Mutations in a nanobody directed at an IrrE N-terminal-like domain

A helical histidine, able both to stack and to hydrogen bond, lies among hydrophobic side chains and near a run of three aspartates at the site considered here. The target is an IrrE N-terminal-like domain-containing protein from Microbacteriaceae, possibly represented by one domain.

Target sequence: MGTYDPYEHAAQLGINVVHRPIRTANGFWYPDHNLIVIRSGMRAVHDRSALAHEIGHAVLGHRDDRPKHETQADRYAALHLIDDDDVARVCAWTQDSAKIAAELGVSGKLWRVWANVRRQQGGDLDQGVA

Starting nanobody: QVQLVESGGGLVQAEGSLRLSCLVSGDVNGPYPEGWYRQAPGKQREFVARIGVGGSIKYADSVRGRFTISKDNSKKTLYLQMGSLQPEDTAVYYCRLVYVIIYWGQGTQVTVSS

Modelled complex:
């Protein structure tokens, strides 16, 4: 079961999380202030997806949002928010990407990121790993 | 950069015990999701146990009550205490860590004789 709570994770890391009415992104990581800012007013699925993404920046030591860092943060978020067991359960009854993302409680973007990472690691599945 | 090294496997009689260790090296700071998987001859690799970021623990039904997963963050080491071992537990045991990709160790052999 996917029980990752990014708010609990941020607290364990000692990272401050605030919500503000920002317009240019869903979140920002400010390393010099040990602070994550999340866009206020988002639906819960987008809020947790954004927070997990910013935690990825923090954990990986990113100090900018160059494309490589954004890709890594997305992969981090997807792999933490999405559990293989939940995917197996949901995919047993639907192949609709929108329904899958909704049932997993993540953004459509992060569902696609997860799928791509797992496809690229398909060699690991050929070695008997889920 | 991230490497996982398993140890503690070996040959043990049925009903015996073993403790597996997985040393995480590299520049990673926890907490991160970590777990154990195993692959028996002729079978697909299967889930055994994991610890999530928040400390939540999950076991496969086949090992619940017999195996205990734990970790020591100061030593960057994940453990699997295996008790009441049966021949069906014979497998190569792999450590798994989730970061920006999924990392695997090279595996350690556990063989349980009847």

All structures and binding changes come from computational assessment of predicted interfaces, not from measurement. Numbering is sequential along each chain rather than by an antibody scheme. Names such as H80 denote target residues, and binder residues are given by position. Each mutant is compared with the parent, the best design so far.

Initially, CDR3 lies against V59, L60, Y76 and L79, CDR1 meets H80, and CDR2 reaches Y4 and H9. Basic residues at positions 50, 58 and 96 pair with the acidic stretch from D83 to D85.

It seems that G to I at position 54 with I to D at position 101 is favorable to predicted binding. The new isoleucine rests against E8 and Q12, which glycine only grazes. Position 101 trades marginal contacts for a salt bridge to R75 and a hydrogen bond to Q121, and the backbone at position 100 also bonds to R75. Either mutation could be responsible, and both are kept.

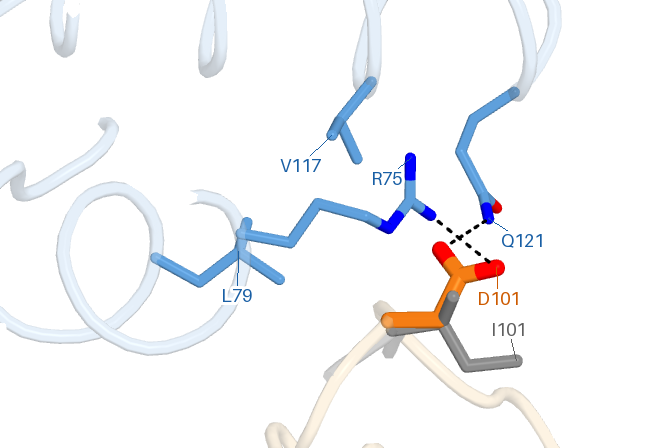
I to D at position 101, with the old side chain gray, the new one orange, and target R75, L79, V117 and Q121 blue. In every panel, a dashed line is a polar contact in that particular model; the text goes by what most predictions agree on, which may be fewer bonds.

The mutant with D to T at position 101 and I to E at position 102 is predicted to be a far weaker binder than the parent. It has no reliable placement on the target, so its contacts are unknown. Possible causes are loss of the R75 salt bridge and a charge where isoleucine meets the nonpolar L79.

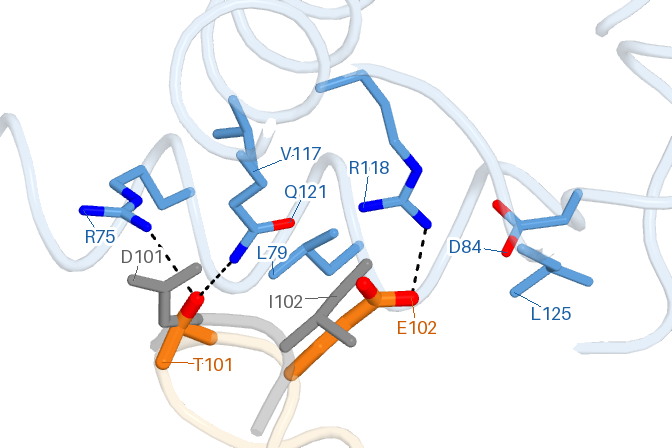
I to E at position 102 and D to T at position 101, with target R75, L79, R118 and Q121.

With V to N at position 53 and Y to K at position 99, modelled recognition of the target is poorer than in the parent. Asparagine adds a hydrogen bond to H9, but lysine gives up the tyrosine's contact with L60, and the backbone at position 102 loses its bond to Q121. The CDR3 losses may outweigh the gain.

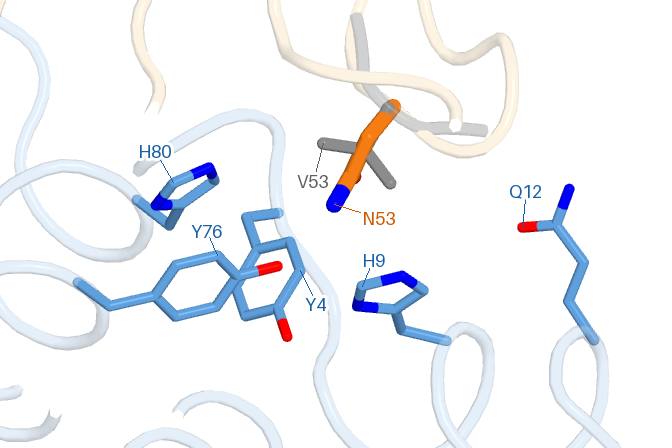
V to N at position 53, with target Y4, H9 and H80.

With P to E at position 31 and G to N at position 52, the binder is predicted to hold the target far more tightly. Neither original residue makes a lasting contact. Glutamate lies against V59 and Y76 and hydrogen bonds to Y76 and H80, while asparagine brushes T3 and Y4. The pose also shifts, bringing positions 50, 53 and 54 onto T3, H80 and Y4 respectively, so the benefit may be distributed. Both mutations enter the parent.

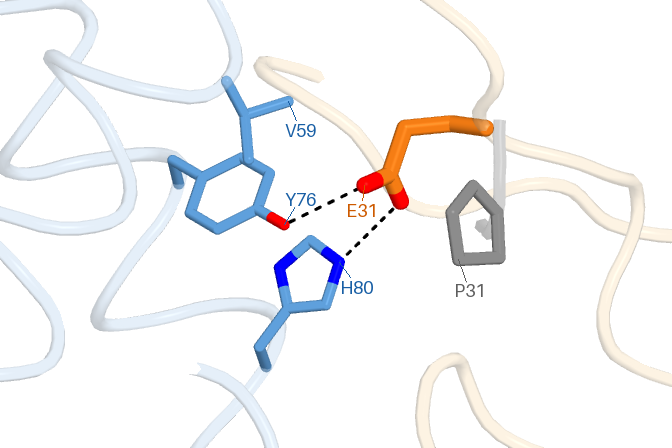
P to E at position 31, with target V59, Y76 and H80.

I to N at position 54 with V to W at position 98 gives a large computed regression, and no dependable pose emerges. In the parent, the isoleucine spans Y4, D5, E8, H9 and Q12, and the valine sits on L79. Asparagine may cover that broad patch poorly, or tryptophan may be too large.

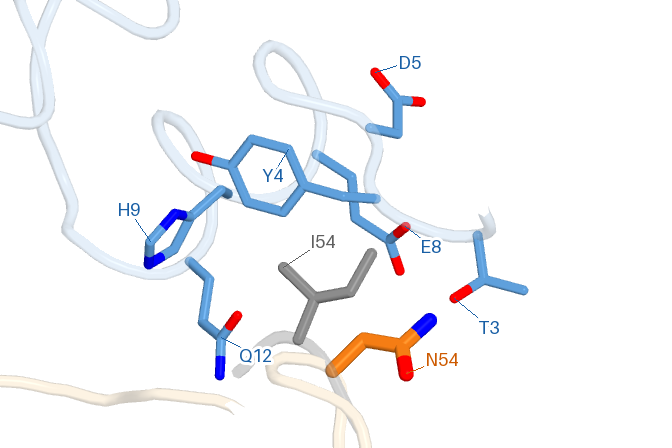
I to N at position 54, with target Y4, D5, E8, H9 and Q12.

If we introduce P to S at position 33, we see tighter predicted binding. Proline has no stable contact in this parent and serine merely skims H80, but the glutamate at position 31 rearranges. It exchanges its side-chain bonds to Y76 and H80 for one to H9, contact with L13 and a backbone bond to Y76. Removing proline plausibly lets CDR1 settle differently. The serine is retained.

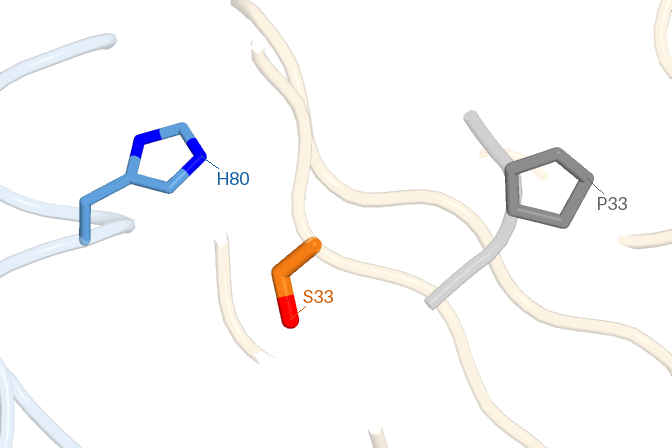
P to S at position 33 beside target H80, with the old binder laid onto the new pose.

V to Y at position 53 with D to T at position 101 seems strongly unfavorable to modelled binding. Tyrosine keeps the valine's contacts with Y4, H9 and H80 and bonds to the D5 backbone, but position 54 loses Y4, E8 and H9, perhaps displaced by the ring. Threonine forfeits the aspartate's bonds to R75 and Q121.

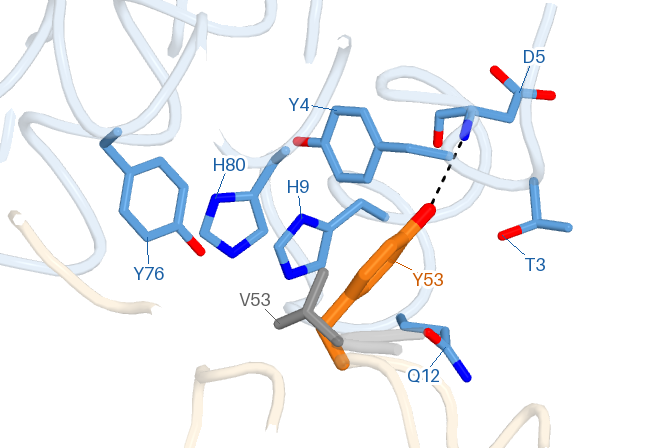
V to Y at position 53, with target Y4, D5, H9 and H80.

The mutant with S to V at position 33 and V to P at position 53 is about equal to the parent in predicted binding, and is not adopted. Valine, like serine, scarcely reaches H80. Proline preserves the contacts with Y4, H9 and H80, suggesting that another compact nonpolar residue can serve against these rings.

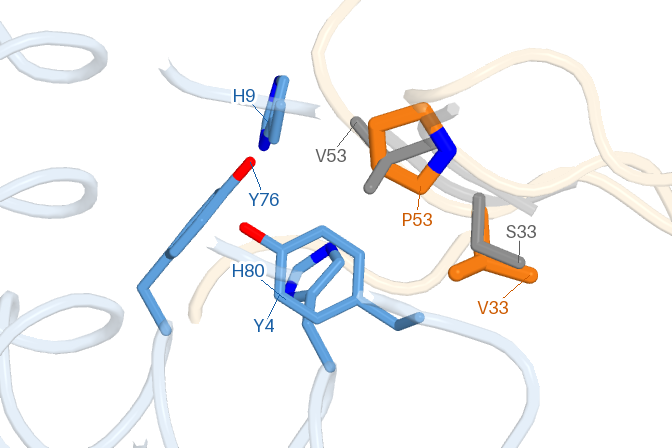
V to P at position 53 and S to V at position 33, with target Y4, H9, Y76 and H80.

With S to L at position 33 and N to V at position 52, computed recognition is much poorer. Both positions turn glancing contacts into full ones, leucine with H80 and valine with T3 and Y4. However, position 53 loses H80, position 54 loses Y4, and the backbone at position 98 loses its bond to H80. The new contacts may displace more useful ones.

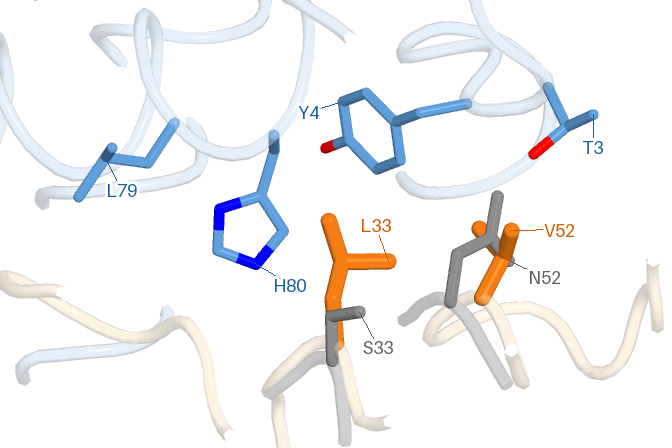
N to V at position 52 and S to L at position 33, with target T3, Y4, L79 and H80.

With D to T at position 101 alone, the binder is expected to bind about as tightly, and the parent stands. Threonine keeps the Q121 hydrogen bond without the R75 salt bridge, which therefore appears dispensable. The earlier losses involving this threonine more likely reflect its partners, glutamate at position 102 and tyrosine at position 53, alone or in combination with it.

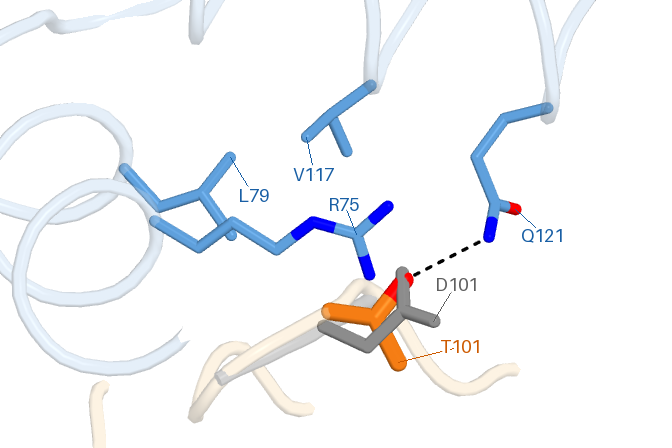
D to T at position 101, with target R75, L79, V117 and Q121.

S to P at position 56 with R to L at position 96 is a large predicted regression. Serine's light contact with T3 and arginine's salt bridge to D84 both vanish, as does the backbone bond from position 54 to Q12. Removing a positive charge near R118 evidently does not compensate. The cause could be the lost ion pair or a proline-distorted CDR2.

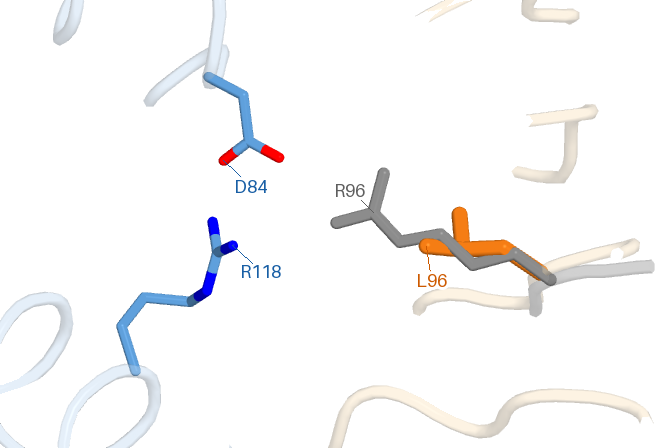
R to L at position 96, with target D84 and R118.

If we introduce I to Y at position 102, modelled binding holds roughly steady. Tyrosine retains the isoleucine's contacts with L79, R118 and Q121, adds V117 and hydrogen bonds to W114. The contacts do not explain why these additions bring no gain, and isoleucine stays.

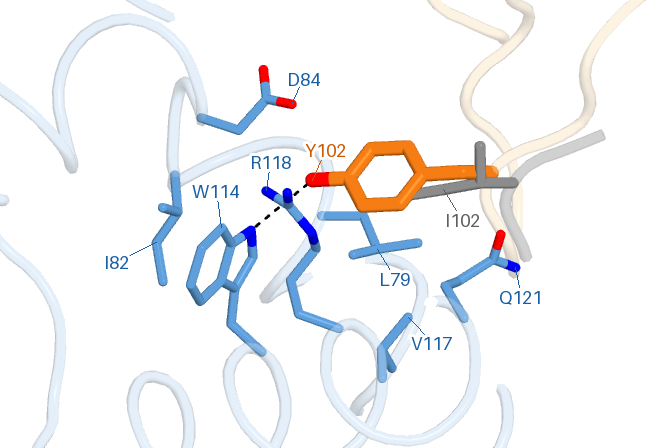
I to Y at position 102, with target L79, W114, V117, R118 and Q121.

It seems that S to N at position 56 with I to L at position 102 is largely inconsequential for predicted binding. Asparagine meets G2 where serine brushes T3, and leucine reproduces the isoleucine's contacts, as befits a similar hydrophobic side chain. Neither is carried forward.

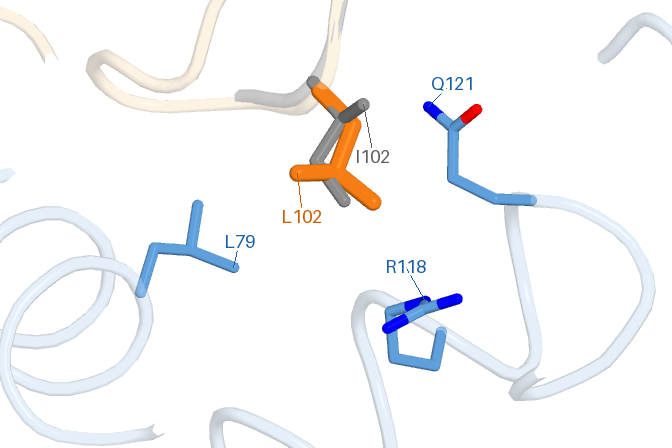
I to L at position 102, with target L79, R118 and Q121.

The mutant with V to L at position 53 and V to Q at position 98 differs little in computed binding, leaving the parent in place. Leucine adds Y76 to the contacts of position 53. Glutamine replaces packing against L79 with a hydrogen bond to its backbone. The main-chain bond from position 98 to H80 survives, which may help explain the tolerance.

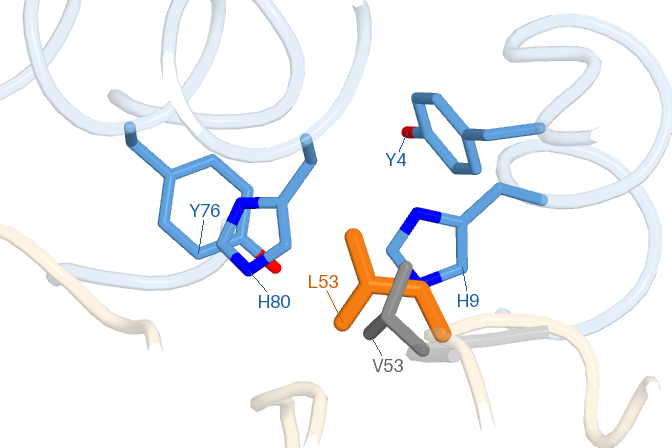
V to L at position 53, with target Y4, H9, Y76 and H80.

With R to K at position 50, predicted recognition about equals that of the parent. Lysine drops the hydrogen bond to T3 but maintains the salt bridge to D83, suggesting that a positive charge suffices. Arginine remains.

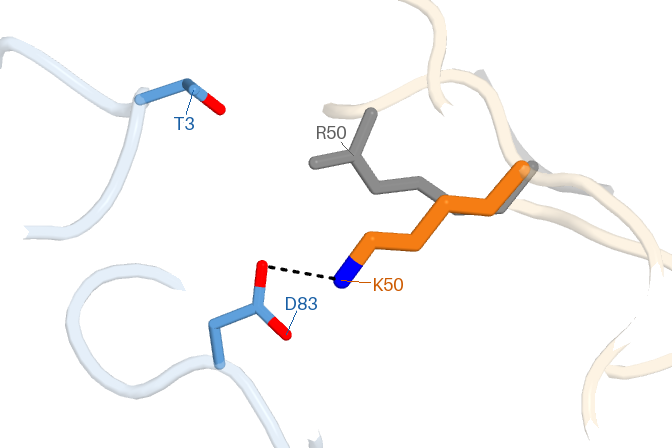
R to K at position 50, with target T3 and D83.

With N to Y at position 29, the binder is predicted to bind less tightly. Asparagine hydrogen bonds to the V59 backbone, whereas tyrosine finds no stable partner, and position 31 loses its bond to H9. New packing elsewhere apparently fails to replace these polar links.

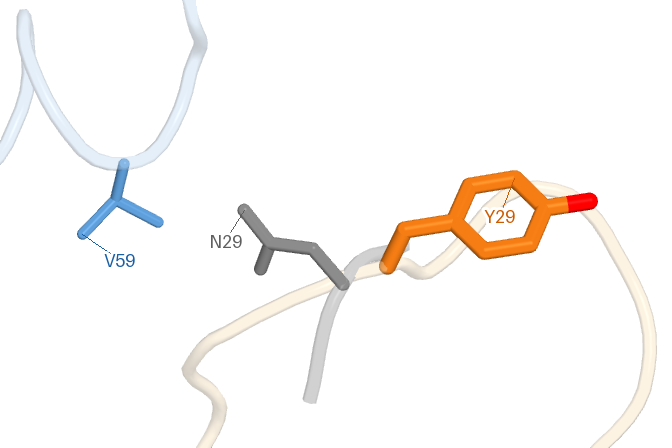
N to Y at position 29, with target V59.

The best design overall carries P to E at position 31, P to S at position 33, G to N at position 52, G to I at position 54 and I to D at position 101. Its interface is modelled with confidence, and its predicted binding is far better than at the start.

Final nanobody: QVQLVESGGGLVQAEGSLRLSCLVSGDVNGEYSEGWYRQAPGKQREFVARINVIGSIKYADSVRGRFTISKDNSKKTLYLQMGSLQPEDTAVYYCRLVYVDIYWGQGTQVTVSS

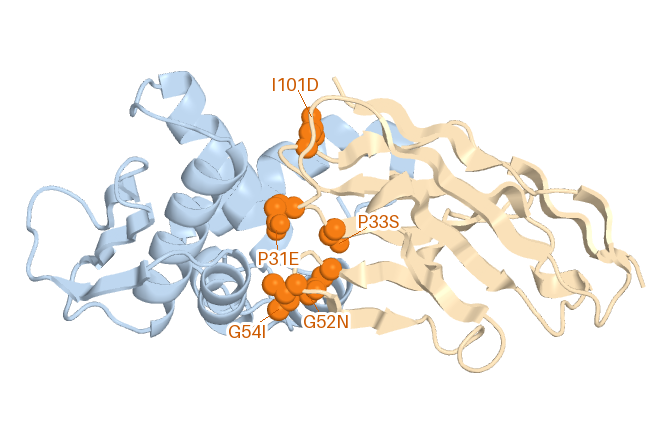
The final complex, with the target pale blue, the binder pale orange and side chains that differ from the start as orange spheres.

The predictions favor a binder whose CDR3 covers V59, L60, Y76 and L79 with tyrosine at position 99, valine at position 100 and isoleucine, leucine or tyrosine at position 102. Position 101 accepts aspartate or threonine bonded to Q121. In CDR2, they favor a modest nonpolar residue at position 53 against Y4, H9 and H80, with isoleucine at position 54 along the target's N-terminal segment. In CDR1, they favor hydrogen-bonding asparagine and glutamate at positions 29 and 31, and a small residue other than proline at position 33. Positive charges at positions 50, 58 and 96 complement the three target aspartates.

The predictions disfavor tyrosine at position 29, and probably tyrosine at position 53 and glutamate at position 102. On the evidence of paired mutations only, they also caution against bulk at positions 33 and 98, asparagine at position 54, lysine at position 99 and removal of the charge at position 96.